# Nanobody substitutions against a STAS domain-containing protein from Pseudonocardia

Target sequence: MTNPQGCRLEIEVGERTLVRLSGELDAPDTRSARKLLTAYIRAGTTIVVDLAGVTRVDPSGLAALVDLHELARQQDSRLVVVTGEGGGPAHRALEAAGLTGTVDVRQVLMDG

Starting nanobody (numbered sequentially along the chain): QVQLVESGGGLVQAGDSLRLSCAASGRTSSIDAIAWFRQAPGKEREFVAAIELRMGILYYADSVRGRFTISKDNAKNTVNLRMNSLKSEDTAIYYCAAALSVGPPGVVNPGAYDYWGQGTQVTVSS

Structure prediction before any mutation:
């Protein structure tokens, strides 16, 4: 019926799919976001997940990003996670979990 | 059945703002998504923006990112498109459309939409 209170999603559709999240990424919103992002993972595609507006990522959010990364690898798709200039909460959560070497994590989106 | 009526179109200058509204009536509780499409003379119908109503997920075409905002007014049961920084390239007939069932990739596909309004003209002059 209405938006979840913890996390908002905006999707930009064009040459690649950009999924922008804001707010807190907790278990209910993680389930919804994972289902949505999985629908965009296909061979030859790039999916950008922009977490710059995310204020908190809990363990379920981190696990979902790992799962989506692995699915993208399996489907010959590319997943890029953007955490915002200066890092921010999402970047720190990924670093603390040791995931910045596994998931393609960037502070800014570099393409034109 | 669902009926959609667009309003708010008009003639404006480049750089101006305009607000379109889509009023839905009928069996609206079953609507999964409401979208705006546009068609300029001689061009194919183009996705502009959509709102998926259960989760409130917002979708935008790259061409309107940062300039257009889609929102739902629950009090008036309308879906609105605020268009800022209008350009001559935005000149088109804007259509509101509703889908009873649509998956995430289908939101941008006109074929996924079951009901359509008659359209409202937006003309942006320089």

All structures and binding changes here were predicted by a computational model, and none was measured.

## Design 1: P105R

The binder's P105, in CDR3, rested against the target's helical A39. Replacing it with arginine was predicted to boost binding.

R105 hydrogen-bonded to the backbone of A39 and packed against target A39, Y40 and R42. Its reach and its ability to donate hydrogen bonds probably outweighed the like charge of R42. Elsewhere, binder Y59 picked up target L36, while binder P104 stopped packing on Y40. This design became the template, the basis for further substitutions and comparisons.

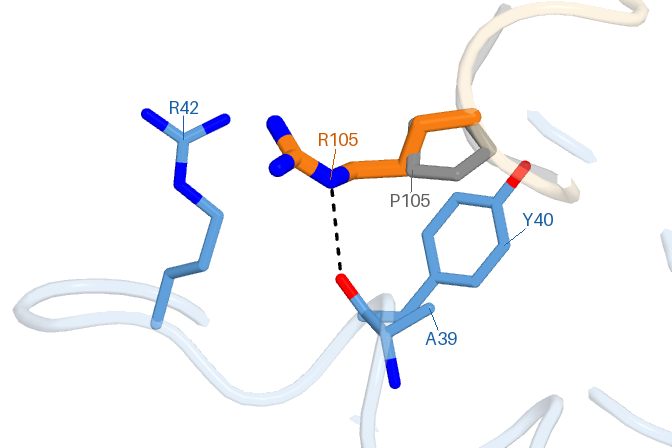
P105R beside target A39, Y40 and R42, with the old side chain in gray, the new one in orange and target residues in blue. These views use one predicted model apiece and draw its polar contacts as dashes; the text counts only contacts that most of the models share.

## Design 2: P104V

Next door in CDR3, the binder's P104 touched target L36 and A39 and made a backbone hydrogen bond to Y40. With valine there, the design ranked far worse.

No reliable binding pose emerged. Valine branches right next to the backbone and lacks proline's ring, so it may have suited this loop poorly. P104 stayed.

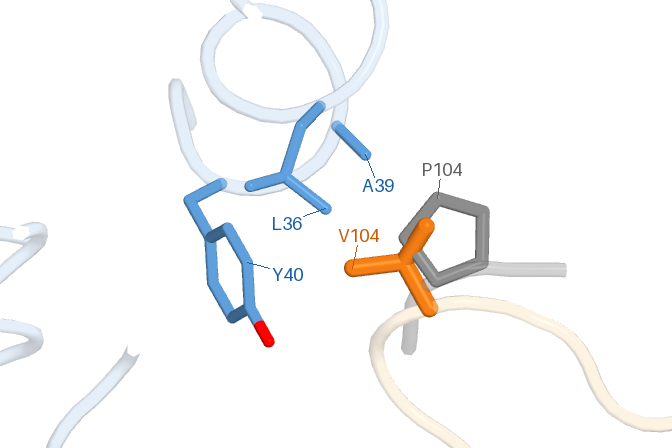
P104V with target L36, A39 and Y40.

## Design 3: P104L

Leucine was then tried in place of the same proline, against target L36, A39 and Y40. The modelled interaction got stronger.

L104 kept the backbone hydrogen bond to Y40 and packed on K35 and L36, giving up A39. Leucine branches farther out than valine, which plausibly let it reach L36 and the hydrocarbon stem of K35. Target L36 also traded its contact with binder Y59 for one with I57. L104 joined R105 in the template.

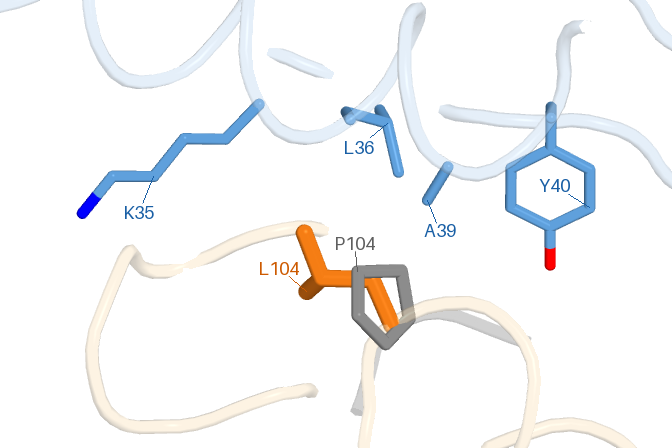
P104L with target K35, L36, A39 and Y40.

## Design 4: Y59M

In the template, the binder's CDR2 residue Y59 lay against I11 on a target strand and Y40 on the helix. Methionine was computed to be highly unfavorable.

The complex could not be modelled with confidence. A flexible chain, although hydrophobic, probably could not replace the broad, rigid tyrosine ring. The substitution was dropped.

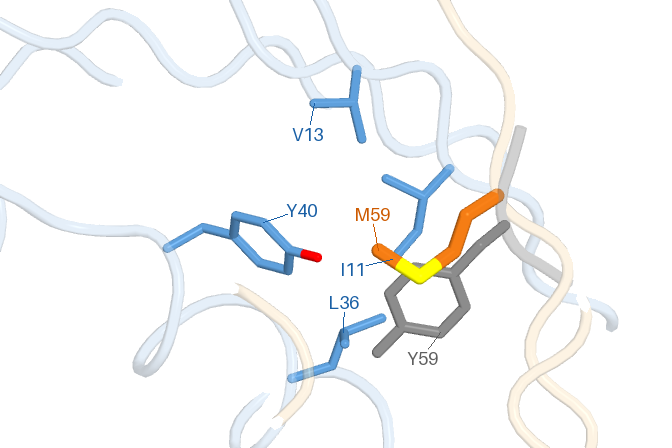
Y59M with target I11, V13, L36 and Y40.

## Design 5: L58V

The binder's L58, also in CDR2, formed backbone-to-backbone hydrogen bonds with target L9 and I11, like a paired β-strand, and its side chain leaned on E10. Shortening it to valine was predicted to weaken binding sharply.

There was no dependable pose to inspect. Valine usually suits strands, so the likelier problem was too little side chain to cover the target's surface. L58 was retained.

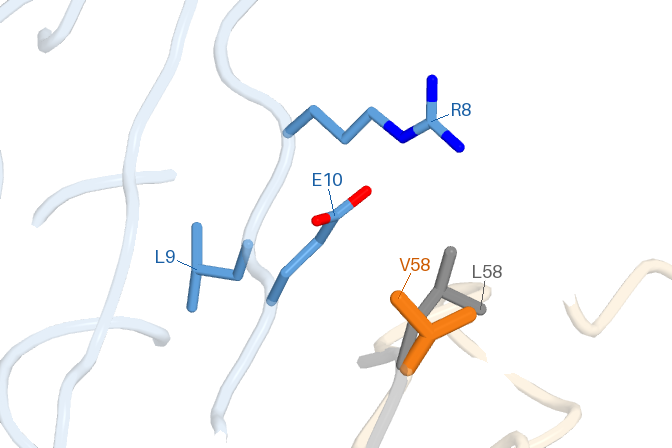
L58V overlaid on the earlier design's pose, with target R8, L9 and E10.

## Design 6: Y59K

Lysine replaced the binder tyrosine that contacted target I11 and Y40. The modelled interaction became much weaker.

No convincing placement of the binder was found. Lysine removed the ring and presumably brought a charge to a largely nonpolar surface, where shedding its water would be costly. The template kept Y59.

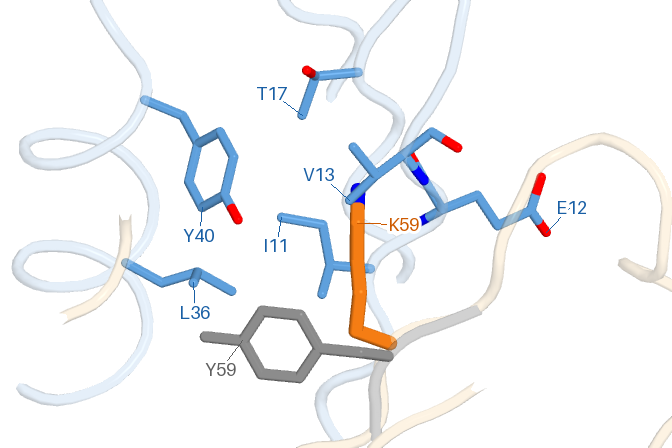
Y59K superimposed on the earlier design's pose, with target I11, E12, V13, T17, L36 and Y40.

## Design 7: Y59H

Histidine offered a different aromatic ring for binder Y59's contacts with target I11 and Y40. It ranked far below the template.

The pose was again uncertain. A smaller, more polar ring apparently could not do tyrosine's job, which suggested that aromaticity alone was insufficient. Histidine was discarded.

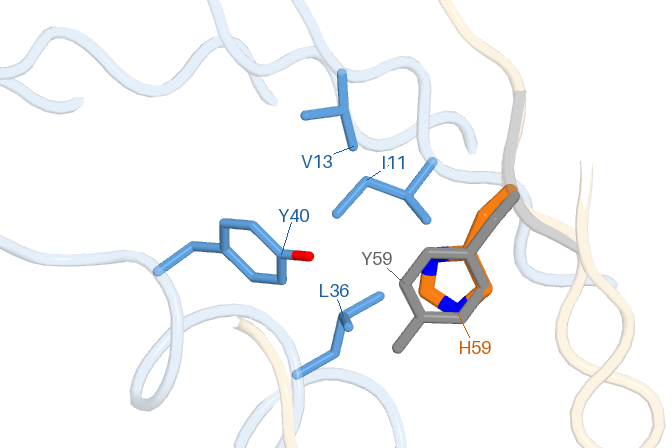
Y59H placed on the earlier design's pose, with target I11, V13, L36 and Y40.

## Design 8: I57F

The binder's I57, in CDR2, bridged target L9 on the strand and L36 on the helix. Phenylalanine was predicted to diminish binding greatly.

The prediction did not settle on a trustworthy complex. The ring kept the position hydrophobic but may have been the wrong shape for the space between the two leucines. I57 remained.

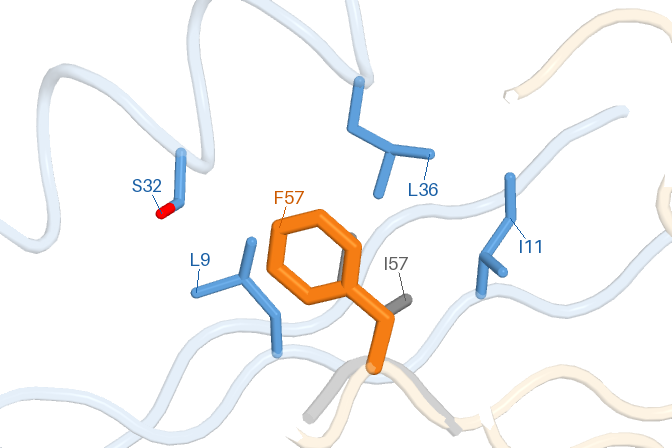
I57F overlaid on the earlier design's pose, with target L9, I11, S32 and L36.

## Design 9: L58F

Phenylalanine next replaced binder L58, which touched target E10 and paired through its backbone with L9 and I11. This was computed to be favorable.

F58 preserved the pairing and the E10 contact, and also reached target R8. Arginine and glutamate have hydrocarbon stems that a flat ring can cover, so broader packing was the likely benefit. The template now carried F58, L104 and R105.

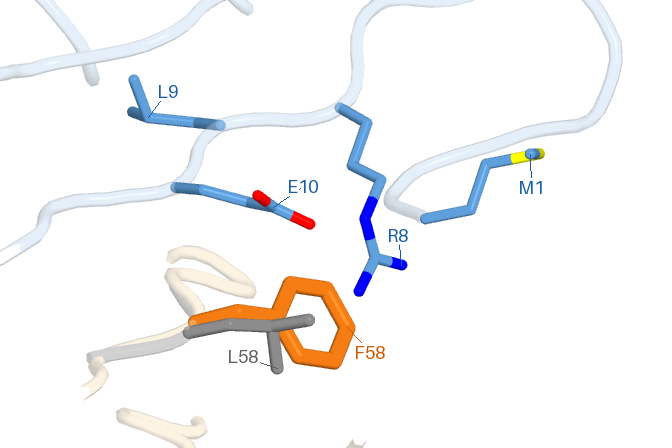
L58F with target M1, R8, L9 and E10.

## Design 10: Y59K

Lysine was tried again on the updated template, where binder Y59 packed only against target I11. Predicted binding weakened drastically.

As before, no credible pose resulted. Having F58 alongside evidently did not make up for exchanging a ring for a flexible, charged chain. Y59 was kept.

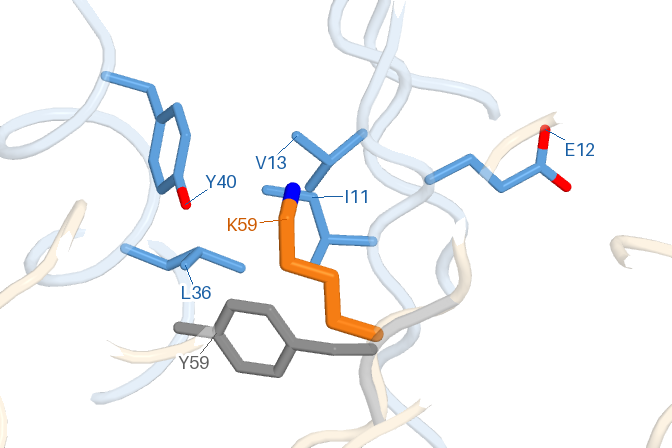
Y59K mapped onto the earlier design's pose, with target I11, E12, V13, L36 and Y40.

## Design 11: F58E

The binder's F58 covered target R8 and E10 while its backbone bonded to L9 and I11. With glutamate in its place, the design ranked much worse.

The binding geometry was left unresolved. Glutamate could in principle pair with R8, but it would also face the negative E10 and offer much less packing surface. Either cost could have contributed, and F58 stayed.

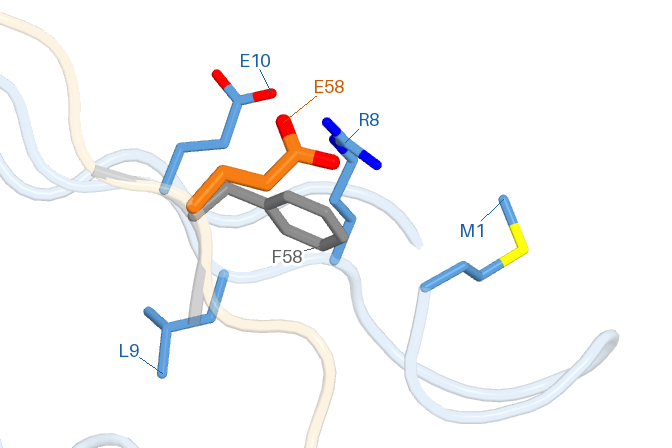
F58E set on the earlier design's pose, with target M1, R8, L9 and E10.

## Design 12: Y59R

Arginine took the place of binder Y59 against target I11. The substitution was computed to be strongly unfavorable.

It too yielded no reliable complex. Arginine's tip is flat, but it is charged and sits on a flexible stem, probably a poor match for isoleucine. The template was unchanged.

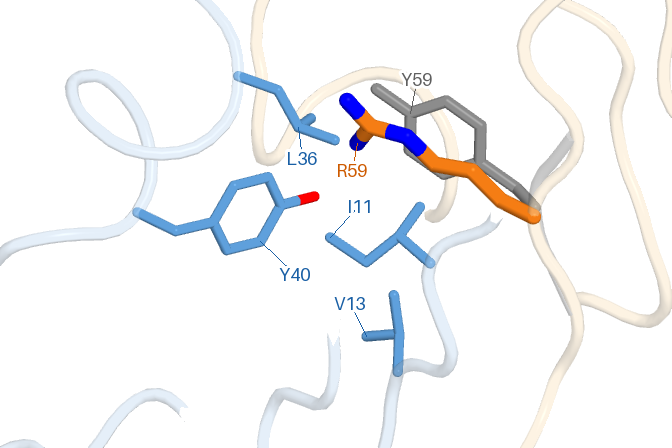
Y59R superimposed on the earlier design's pose, with target I11, V13, L36 and Y40.

## Design 13: I57A

Binder I57, in contact with target L9 and L36, was trimmed to alanine. The modelled interaction got far weaker.

A57 still touched L9 but no longer reached L36. Binder M55 also lost its contact with target K35, and binder D62 its hydrogen bond to the backbone of target E15, although binder L104 gained target A39. Removing the hydrophobic bridge between strand and helix seemed to loosen the wider interface. Alanine was not adopted.

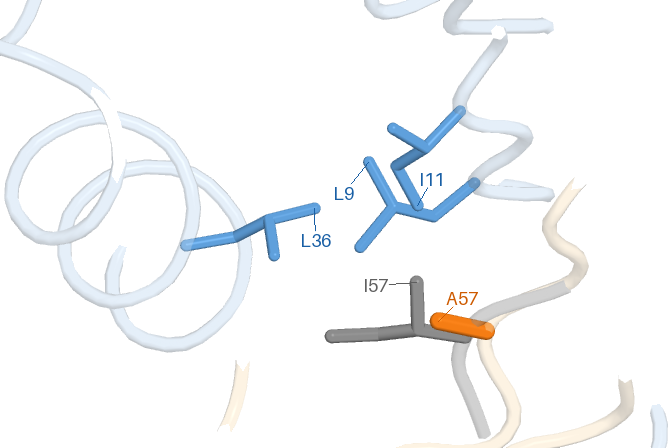
I57A with target L9, I11 and L36.

## Design 14: R105P

Binder R105 hydrogen-bonded to the target's A39 backbone and packed on A39, Y40 and R42. Restoring the original proline was predicted to diminish binding substantially.

P105 only grazed those residues. Binder M55 and L104 both lost target K35, and binder D62 lost its bond to target E15 and sat near the like-charged E12. Binder I57 gained target I11. The result supported the idea that arginine helped anchor CDR3, so R105 was retained.

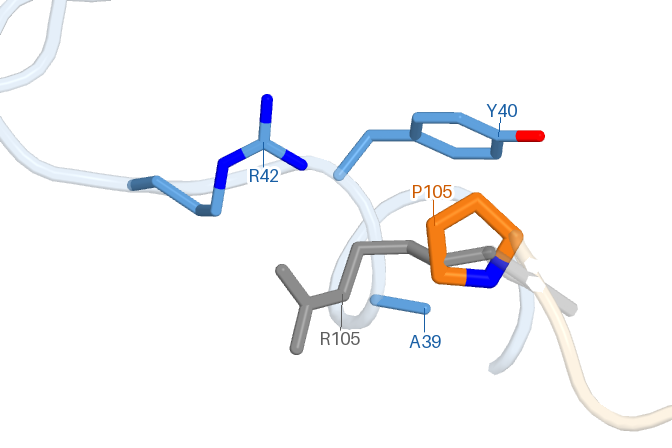
R105P with target A39, Y40 and R42.

## Design 15: L104A

The binder's L104 packed against target K35 and L36 and made a backbone hydrogen bond to Y40. Alanine at this position ranked far worse.

A104 kept the hydrogen bond but lost both packing contacts. That pointed to side-chain contact with the helix as leucine's main contribution. L104 stayed in the template.

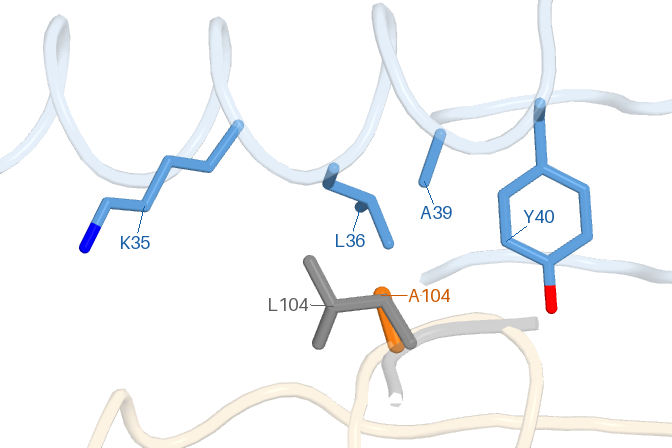
L104A with target K35, L36, A39 and Y40.

## Design 16: I57L

Binder I57, between target L9 and L36, was exchanged for its isomer leucine. This was predicted to weaken binding severely.

No pose could be assigned confidently, so contacts could not explain the result. With size and hydrophobicity essentially unchanged, the position of the branch probably mattered, either for fit or for the local backbone shape. Isoleucine was kept.

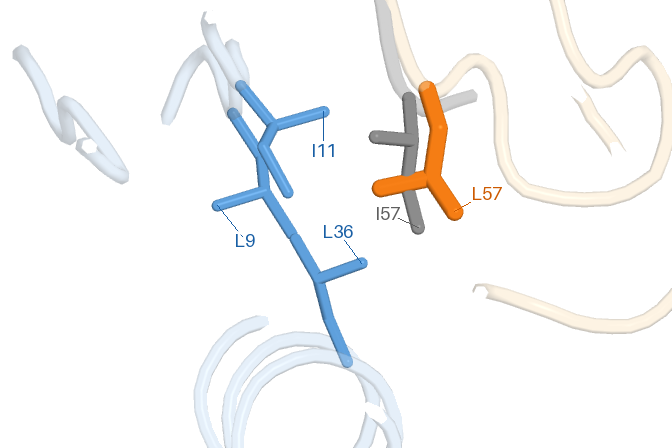
I57L overlaid on the earlier design's pose, with target L9, I11 and L36.

## Design 17: L104W

Tryptophan replaced binder L104, which lay on target K35 and L36 and was backbone-bonded to Y40. The change was computed to be very unfavorable.

The complex had no well-defined pose. The large, rigid indole may not have fitted against the helix where leucine did, and it was not carried forward.

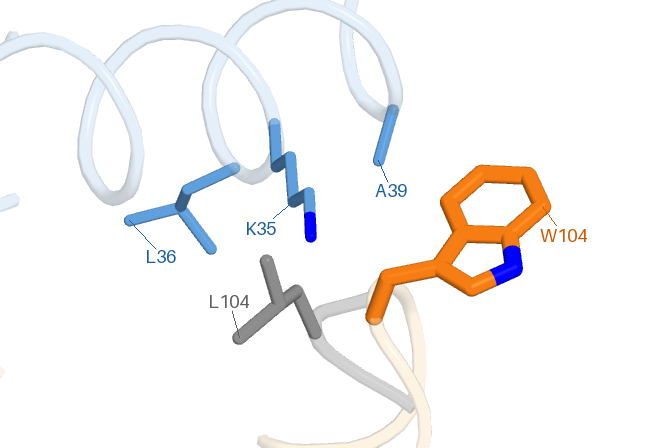
L104W with target K35, L36 and A39.

## The resulting nanobody

The best overall was design 9, combining L58F, P104L and P105R. It ranked far better than the starting nanobody, and its interface was predicted with confidence.

Final sequence: QVQLVESGGGLVQAGDSLRLSCAASGRTSSIDAIAWFRQAPGKEREFVAAIELRMGIFYYADSVRGRFTISKDNAKNTVNLRMNSLKSEDTAIYYCAAALSVGLRGVVNPGAYDYWGQGTQVTVSS

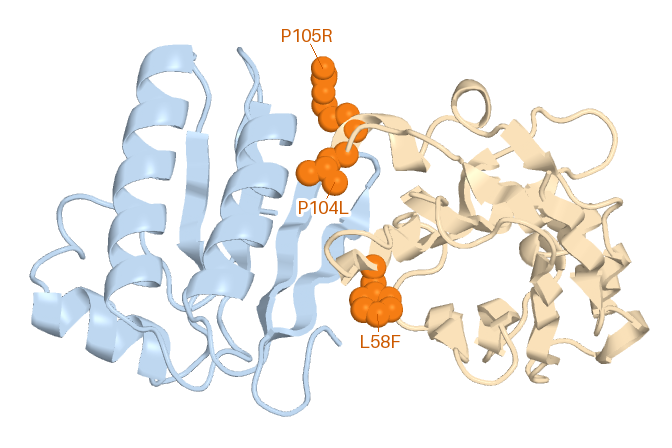
The final complex, with the target in pale blue, the binder in pale orange and side chains that differ from the start as orange spheres.

## What this target wants from a binder

Along the target's strand, the predictions favored backbone pairing, with binder F58 bonded to L9 and I11, Y60 to I11 and V13, and D62 to V13. Position 58 did best with a broad aromatic side chain over target R8 and E10. Leucine was workable, while valine and glutamate fared badly.

On either side of it, the predictions favored the original residues. Binder position 57 needed isoleucine's shape between target L9 and L36, and alanine, phenylalanine and even leucine were poor substitutes. Position 59 needed tyrosine against target I11, rather than methionine, histidine, lysine or arginine.

At the target's helix, the preferred residues were leucine at binder position 104, covering K35 and L36, and arginine at 105, reaching the A39 backbone. The choices to avoid were alanine, valine or tryptophan at 104 and a return to proline at 105.

The modelled interface also included binder M55 on target S32 and K35, binder D62 at target G14 and E15, a salt bridge from binder R65 to target E12, and binder V108 on target V13. Those binder positions, like Y60, were never varied, so their side-chain preferences remained untested.